# Thioredoxin family protein: side-chain substitutions across an antibody interface

The target was a thioredoxin family protein from the Terrabacteria group, possibly a single domain of it: MKIVKISAIWCGGCLVMNKVWENIKRNYPSIEIISLDFDMDSEEVEKYNVGEILPVTIFYKNDNEVKRINGEVKEQVLIDVIEELK

The starting antibody, given as its heavy and light variable chains, each numbered sequentially from its first residue, was: VH: QVQLVQSGAEVKKPGASVKVSCKASGYTFTLYAISWVRQAPGQGLEWMGVILLDGSTNYAQKLQGRVTMTTDTSTSTAYMELRSLRSDDTAVYYCARFEQFRLDVWGQGTTVTVSS VL: DIQMTQSPSSLSASVGDRVTITCRASEDIKRHLSWYQQKPGKAPKLLIYAASNLQTGVPSRFSGSGSGTDFTLTISSLQPEDFATYYCQQGGLIQTFGQGTKLEIK

Folding the sequences together gives this model.
């Protein structure tokens, strides 16, 4: 399983989720998590066709996008998706 | 109510500096960036820059070297300082809250007049 | 920097008319475009965000469309309070405005 998360320095919801991602990384150390900045990594971010809302969290299984979450969510939402996709 | 309240009008001479304040209320100040926009008499809106959540800034290229944007999180206040004023800096200066690619809340504006 | 070009610079219209204002970005900005209304002596007011979403409290006669580089603001039936100047803006890290479109009473 691979997760791509896209954030920005101007994004308050992204800042709030920093603690959530610390907890996810600690509890799921085998999951590859790629962090991209919407502005600093703009060329790479282009490949993911980001919409109008940040942060964006994209879940991959076997190199295929299987789930996408737009916007700030509670930690349990991410946990539920991870457990479903295992 | 989400609100941005700016400091009062200023009259300055060429070569001086001006510092405009923007006091935020009704929301968590540290979770939103603040942009500054000015408008010369009879002209359109000119973006001046933005101060981001980590205190870093991005300024319009034409203002590089003359503008400084800061915040004071203890008072929920943003500041814009413009130095080495010229007569063509005469404008109304606005602060605006930046969120999700838009400026959703604007201050009332601060008129700055630069005259000999 | 991304350049934003509005068309027309000004137009005259009558109450009840349908009006269309366009905005072109110098590069692909996806749907990260906003429209603002400004009346004389007042701060700008957000009308449309994400190209087509109405801000809370904005009348449904306002609509926005487009993505990529070409965007349109439409007012389906002009009201007296709609005579103002309209600005588009791309909402990236560098936040560029169009030059404005002044909508006047014919």
């Amino acid at each position: 399983m691979k997760i791509v998360k896209i954030s920005a320095i101007w994004c308050g919801g992204c800042l709030v989720m920093n603690k959530v991602w610390e907890n996810i990384k600690r509890n799921y150390p085998s999951i590859e998590i790629i962090s991209l900045d919407f502005d600093m990594d703009s060329e790479e971010v282009e490949k993911y066709n980001v919409g109008e809302i940040l942060p964006v969290t994209i879940f991959y299984k076997n190199d295929n996008e299987v789930k996408r979450i737009n916007g700030e969510v509670k930690e349990q939402v991410l946990i539920d998706v991870i457990e479903e996709l295992k | 109510q989400v609100q941005l309240v700016q400091s009062g009008a200023e009259v300055k001479k060429p070569g001086a500096s001006v510092k405009v304040s923007c006091k935020a209320s009704g929301y968590t100040f540290t979770l939103y960036a603040i942009s500054w926009v000015r408008q010369a008499p009879g002209q359109g809106l000119e973006w001046m820059g933005v101060i981001l959540l980590d205190g870093s800034t991005n300024y319009a290229q034409k203002l590089q070297g003359r503008v400084t944007m800061t915040t004071d999180t203890s008072t929920s206040t943003a500041y814009m300082e413009l130095r080495s004023l010229r007569s063509d800096d005469t404008a109304v200066y606005y602060c605006a809250r930046f969120e999700q690619f838009r400026l959703d809340v604007w201050g009332q504006g601060t008129t700055v007049t630069v005259s000999s | 920097d991304i350049q934003m070009t509005q068309s027309p610079s000004s137009l005259s219209a009558s109450v009840g008319d349908r009006v269309t204002i366009t905005c072109r970005a110098s590069e692909d900005i996806k749907r990260h475009l906003s429209w603002y209304q400004q009346k004389p002596g007042k701060a700008p007011k957000l009308l449309i965000y994400a190209a087509s979403n109405l801000q809370t409290g904005v009348p449904s006669r306002f609509s926005g469309s487009g993505s990529g580089t070409d965007f349109t603001l439409t007012i389906s039936s002009l009201q007296p309070e709609d005579f103002a100047t309209y600005y588009c803006q791309q909402g990236g890290l560098i936040q560029t405005f169009g030059q404005g479109t002044k909508l006047e009473i014919k």

All structures and binding effects described here were computed; none was measured in an experiment.

## Heavy loops H2 and H3

Step 1 made the substitution heavy L52Q in the template, the best design so far, which was then the starting antibody. Heavy L52Q on the target: probable impairment, and a large one. Heavy L52 sat in CDR-H2 and packed against target I9 and W10, in a loop of the target. With Q52 the model gave no reliable placement for the new side chain. Glutamine is polar where leucine is greasy, which may have cost apolar packing in this template. The starting antibody stayed the template.

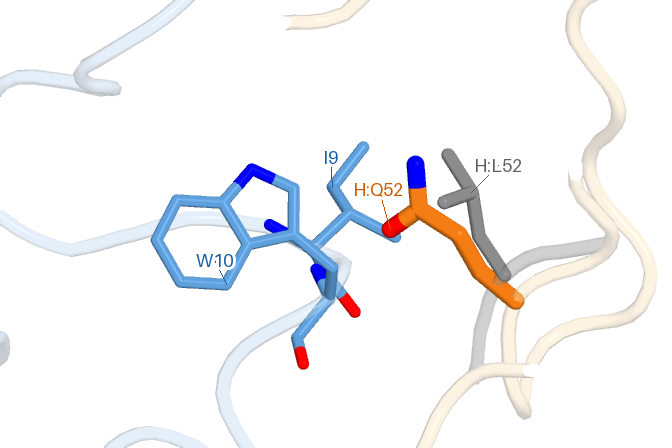
Heavy L52Q laid onto the earlier design's pose, with the old side chain in gray, the new one in orange and target residues I9 and W10 in blue. These views use one predicted model apiece and draw its polar contacts as dashes; the description keeps to bonds found in a majority of the models.

Step 2 turned to CDR-H3 with heavy F98Q. For this variant, we'd expect binding to be far weaker than the template's. Heavy F98 had packed on target W10, one aromatic side chain against another. Q98 could not be placed with confidence. Glutamine has no aromatic ring and is polar, so it was probably a poor partner for the tryptophan. The template was unchanged.

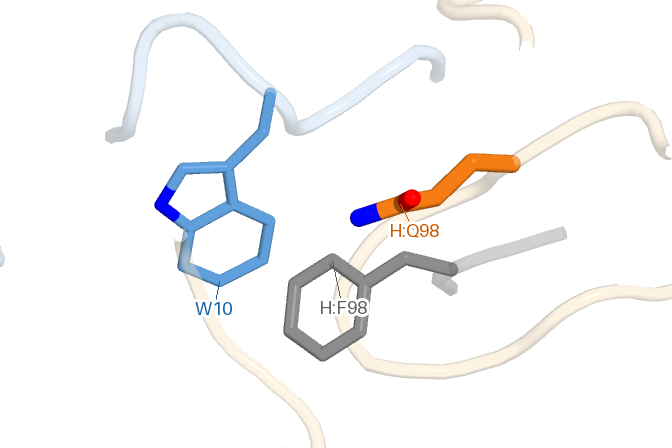
Heavy F98Q beside target residue W10.

## Light loop L1 and heavy loop H2

Step 3 tested light R31Y in CDR-L1. Predicted affinity class for light R31Y: compromised, by a plain margin. Light R31 had packed on target E52 and formed a salt bridge with it. The modelled position of Y31 was not trustworthy. Tyrosine carries no positive charge, so the attraction to the acidic E52 was probably lost. The substitution was not kept.

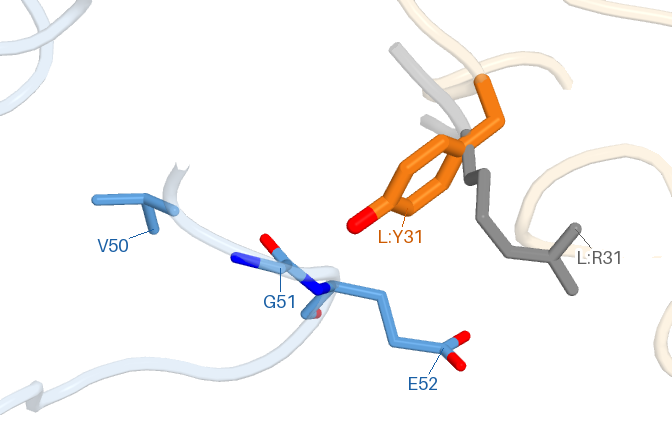
Light R31Y near target residues V50, G51 and E52.

Step 4 tested light K30R, also in CDR-L1. What light K30R was predicted to do to binding was leave it about as it was. Light K30 had formed a salt bridge with target E46, which lies in a helix. R30 made only marginal contact with target F38, E46 and V50, and the salt bridge was no longer seen. Both side chains are positively charged, which may be why the exchange near an acidic residue cost little. With no clear gain, K30 remained in the template.

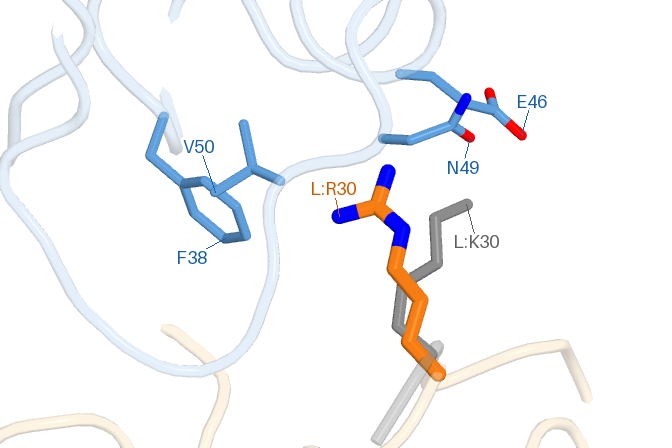
Light K30R near target residues F38, E46, N49 and V50.

Step 5 returned to CDR-H2 with heavy L53P. The predicted outcome of heavy L53P for engagement of the target was a large loss. Heavy L53 had packed on target I9, W10, C11 and L15, a broad apolar contact for one side chain. The model offered no dependable position for P53. Proline is smaller than leucine and probably could not fill the same space. The template kept L53.

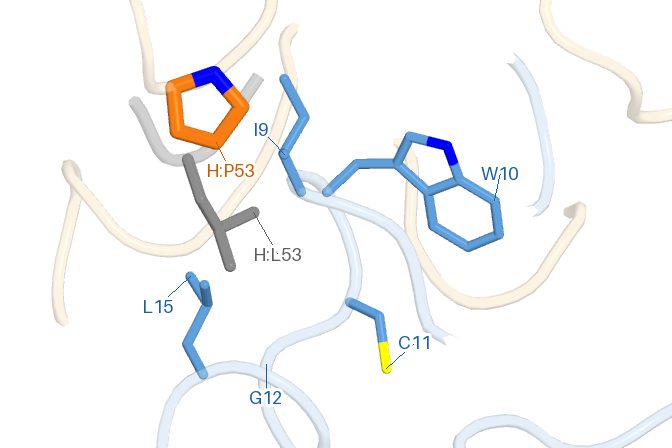
Heavy L53P near target residues I9, W10, C11, G12 and L15.

Step 6 made light H32R, in CDR-L1. Light H32R on the target: probable improvement, and a large one. Light H32 had packed on target F38, and its side chain had hydrogen-bonded to the backbone of G51. R32 packed on F38, G51 and E52, and its side chain hydrogen-bonded to the backbone of both V50 and G51. The longer side chain probably allowed this wider reach. Elsewhere, light D28 no longer sat close to target E46, a pairing of like charges. Light R32 was carried forward in the new template.

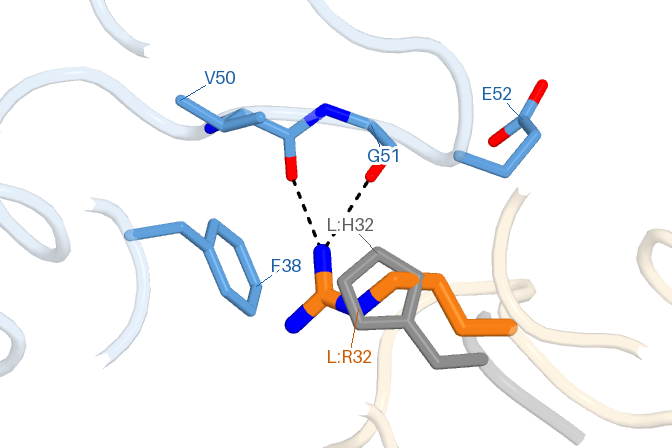
Light H32R near target residues F38, V50, G51 and E52.

## Heavy loops H3 and H1, with light position 30

Step 7 changed CDR-H3 through heavy F101R. For the heavy F101R variant, we'd expect binding to be far weaker than the template's. In the template, heavy F101 packed on target W10, F38, E52 and L54. R101 had no well-defined place in the model. Arginine is charged and lacks an aromatic ring, so it was probably ill suited to a contact this apolar. F101 stayed.

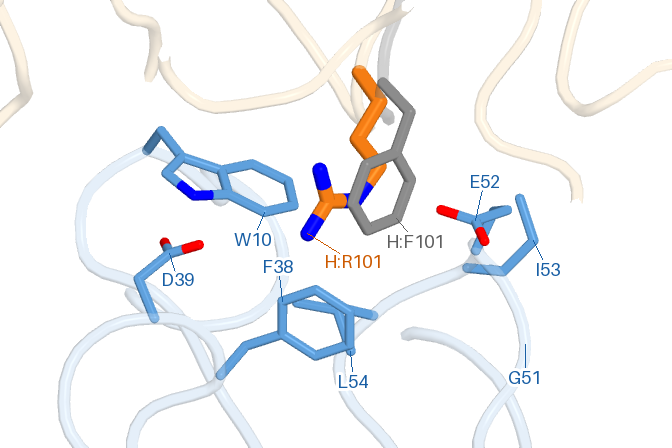
Heavy F101R near target residues W10, F38, D39, G51, E52, I53 and L54.

Step 8 combined two substitutions, heavy Y32H/light K30Y. Predicted affinity class for the pair: compromised, by a plain margin. Heavy position 32, in CDR-H1, had no steady contact with the target before or after. At light position 30, the salt bridge from K30 to target E46 gave way to slight contacts from Y30 with E46, N49 and V50. Loss of the positive charge near E46 may have contributed, but the two substitutions were not separated here. Neither entered the template.

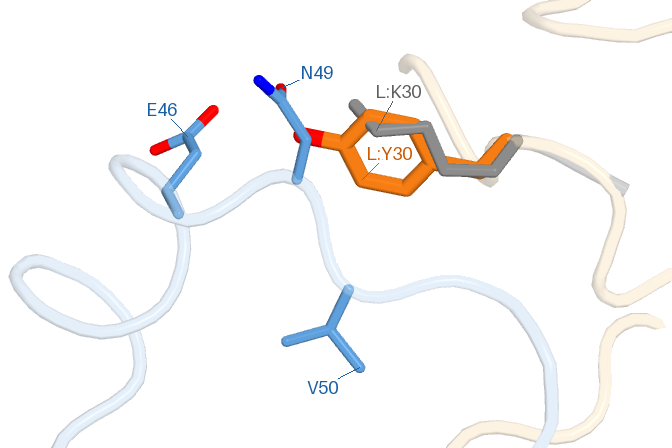
Light K30Y, from the pair heavy Y32H/light K30Y, near target residues E46, N49 and V50.

Step 9 revisited CDR-H3 with heavy F101L. What heavy F101L was predicted to do to binding was weaken it greatly. L101 still packed on target W10, F38 and E52, but not on L54. Other contacts disappeared too: heavy A33 with W10, heavy D54 with I9, and the hydrogen bond from the light R32 side chain to the backbone of V50. Leucine is apolar but smaller than phenylalanine and not aromatic, so greasiness alone was probably not enough at this position. The template again kept F101.

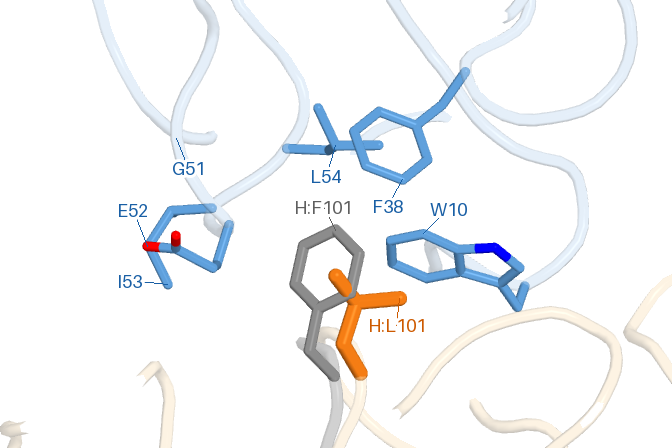
Heavy F101L near target residues W10, F38, G51, E52, I53 and L54.

Step 10 joined heavy Y32H/L52Q, in CDR-H1 and CDR-H2. The predicted outcome of heavy Y32H/L52Q for engagement of the target was a plain improvement. Heavy position 32 again had no steady target contact. Q52 kept the packing on target I9 and W10 that L52 had made, and its side chain added a hydrogen bond to the backbone of W10. Heavy L53 stopped packing on I9. A polar side chain that can both pack and hydrogen-bond may have suited this spot. Heavy L52Q alone had fared far worse in step 1, but that template lacked light R32 as well as heavy H32, so the source of the difference is unknown. Both substitutions were carried forward.

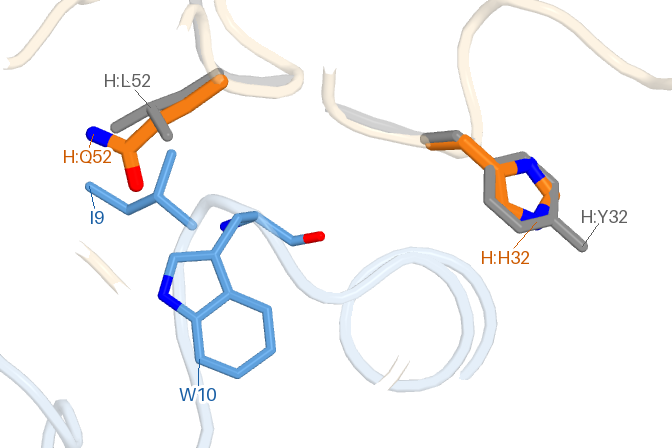
Heavy Y32H/L52Q near target residues I9 and W10.

## Heavy position 54 and light loops L1 and L3

Step 11 paired heavy D54N with light R31K. Heavy D54N/light R31K on the target: probable impairment, and a large one. Heavy D54, in CDR-H2, had packed on target I9; N54 only grazed it. Light K31 packed on target E52 and its backbone hydrogen-bonded to that residue, more contact than R31 had in this template. Meanwhile, heavy Q52 lost its hydrogen bond to W10, and light R32 lost its packing on G51 and E52. These losses may have outweighed the local gain, but the pair does not show which substitution was responsible. The template did not change.

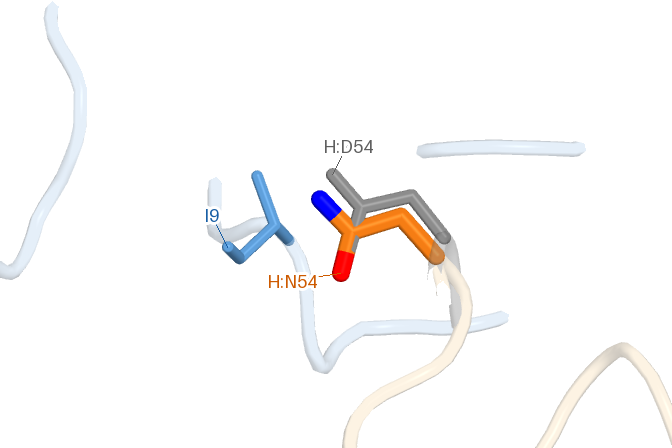
Heavy D54N, from the pair heavy D54N/light R31K, near target residue I9.

Step 12 tested heavy D54E by itself. For the heavy D54E variant, we'd expect binding to be far weaker than the template's. The aspartate's packing on target I9 was replaced by a glutamate whose position the model could not settle. The negative charge was the same, so the longer side chain was the likelier problem. D54 was retained.

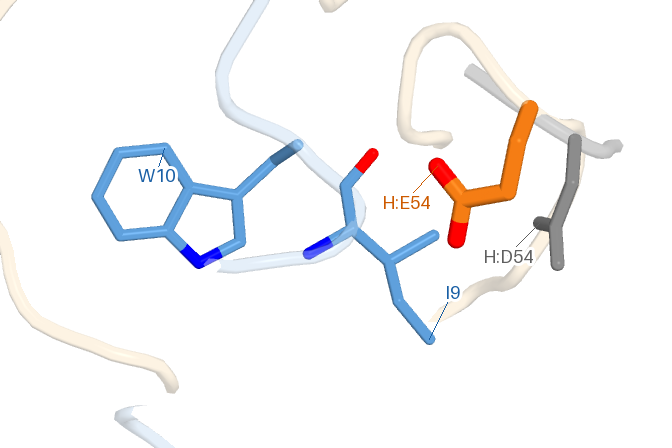
Heavy D54E laid onto the earlier design's pose, near target residues I9 and W10.

Step 13 tested light R32K. Predicted affinity class for light R32K: severely compromised. Light R32 had packed on target F38, G51 and E52, with side-chain hydrogen bonds to the backbone of V50 and G51. K32 had no credible placement. Lysine is also positively charged, so charge alone probably did not account for the arginine's value. R32 stayed in the template.

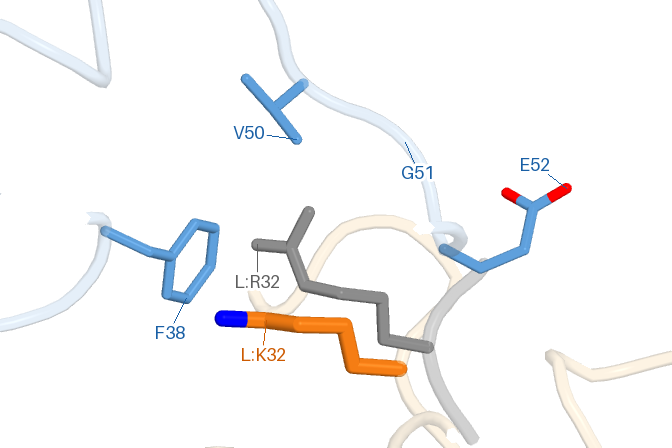
Light R32K laid onto the earlier design's pose, near target residues F38, V50, G51 and E52.

Step 14 moved to CDR-L3 with light G92I. What light G92I was predicted to do to binding was weaken it greatly. Light G92 had only slight contact with target W10, whereas I92 packed on both W10 and F38. Heavy L31 also gained a backbone-to-backbone hydrogen bond with G12, and heavy L53 packed on I9. Against that, heavy F101 lost L54, and light R32 lost G51 and E52. The bulkier isoleucine may have displaced these neighbors, though the contacts do not fully explain so large a drop. G92 was kept.

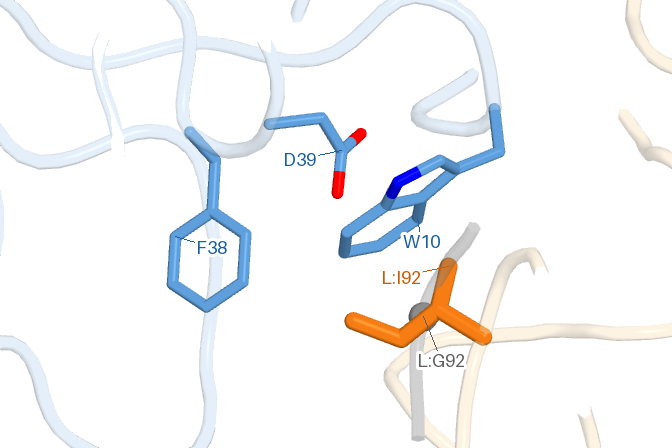
Light G92I near target residues W10, F38 and D39.

## Heavy position 58 and light positions 32 and 93

Step 15 made heavy N58L in CDR-H2. The predicted outcome of heavy N58L for engagement of the target was a plain improvement. Neither N58 nor L58 had a steady contact with the target. Two light-chain contacts appeared instead: R31 packed on E52, and L93 packed on W10. Any benefit was therefore probably indirect, and the contacts do not show how it arose. Heavy L58 joined the template.

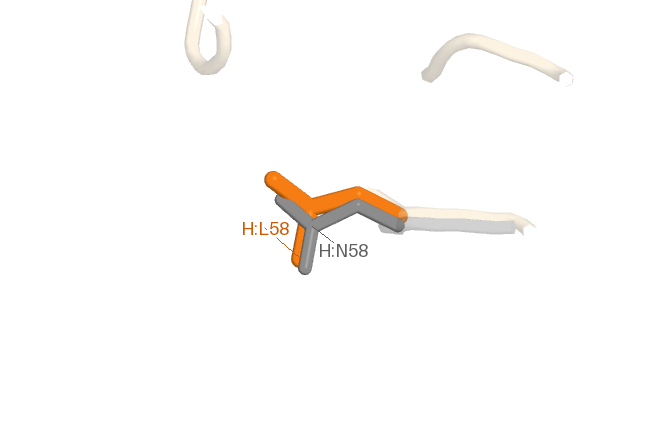
Heavy N58L, with no target residue close enough to be drawn.

Step 16 tested light R32V. Light R32V on the target: probable impairment, of plain size. V32 packed only on target G51, without the arginine's contacts to F38 and E52 or its hydrogen bonds to the backbone of V50 and G51. Heavy F101 gained packing on G51 and I53, which evidently did not compensate in the prediction. Valine is short and apolar, so it probably could not replace the arginine's reach or hydrogen bonding. The template kept R32.

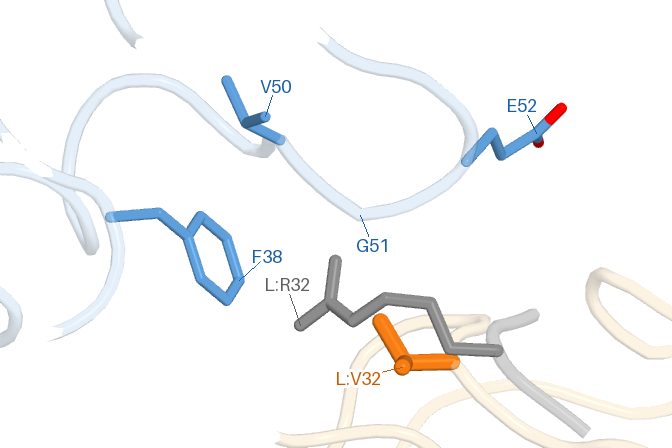
Light R32V near target residues F38, V50, G51 and E52.

Step 17 tested light L93R in CDR-L3. For the light L93R variant, we'd expect binding to be about on par with the template's. R93 kept the packing on target W10 and D39 and added a salt bridge with D39, as its opposite charge would allow. Heavy Q52, however, lost its hydrogen bond to the backbone of W10. The gain and the loss may have offset each other. L93 stayed in the template.

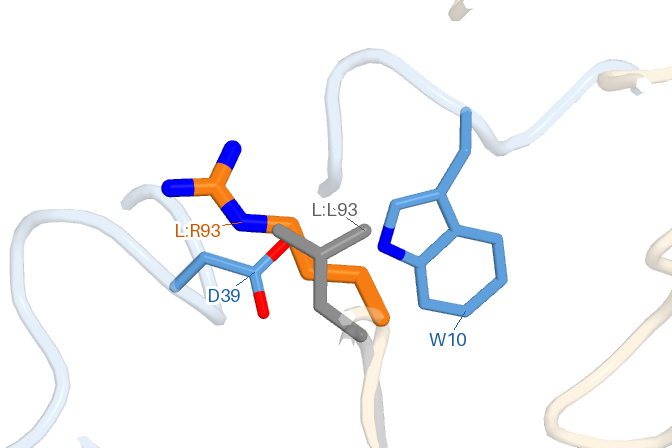
Light L93R near target residues W10 and D39.

The best design overall was therefore the template from step 15, carrying heavy Y32H, L52Q and N58L together with light H32R. Its binding was predicted to be far stronger than the starting antibody's: VH: QVQLVQSGAEVKKPGASVKVSCKASGYTFTLHAISWVRQAPGQGLEWMGVIQLDGSTLYAQKLQGRVTMTTDTSTSTAYMELRSLRSDDTAVYYCARFEQFRLDVWGQGTTVTVSS VL: DIQMTQSPSSLSASVGDRVTITCRASEDIKRRLSWYQQKPGKAPKLLIYAASNLQTGVPSRFSGSGSGTDFTLTISSLQPEDFATYYCQQGGLIQTFGQGTKLEIK

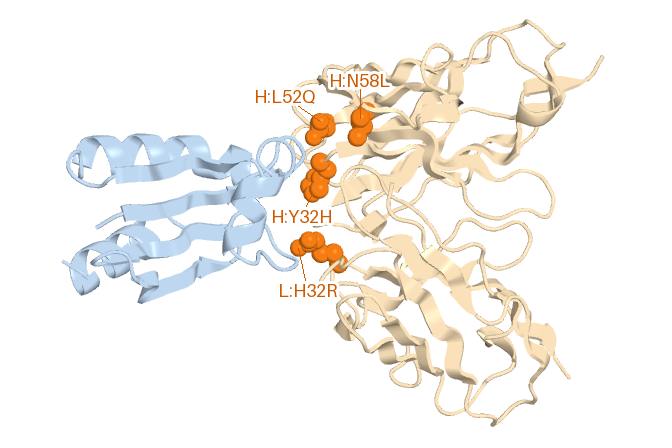
The whole final complex, with the target in pale blue, the antibody in pale orange and the side chains that differ from the start as orange spheres.

## What this target wants from a binder

The predictions favor an apolar, partly aromatic heavy-chain surface against the target's W10 region. Heavy F101 looked the most demanding: both arginine and the smaller, apolar leucine were predicted to be far worse. Heavy F98 and L53 also favored their original apolar side chains, though each was tested against only one alternative. Heavy position 52 accepted glutamine alongside heavy H32 and light R32, but not in the starting antibody.

Around target V50, G51 and E52, light position 32 favored arginine, which combined packing with hydrogen bonds to the target's backbone; histidine, lysine and valine all ranked lower. Light R31, near the acidic E52, was better than tyrosine, while lysine there was tried only alongside heavy D54N. Near target E46, light position 30 tolerated either lysine or arginine. Tyrosine there was tested only with heavy Y32H, so its own effect is unsettled.

The predictions advise against lengthening heavy D54 to glutamate or adding bulk at light G92. Light position 93 accepted leucine or arginine about equally. Heavy N58L suggests that a position without direct target contact can still matter, for reasons the model leaves open. Added contacts alone were a poor guide: light G92I gained several and was still predicted to bind far more weakly.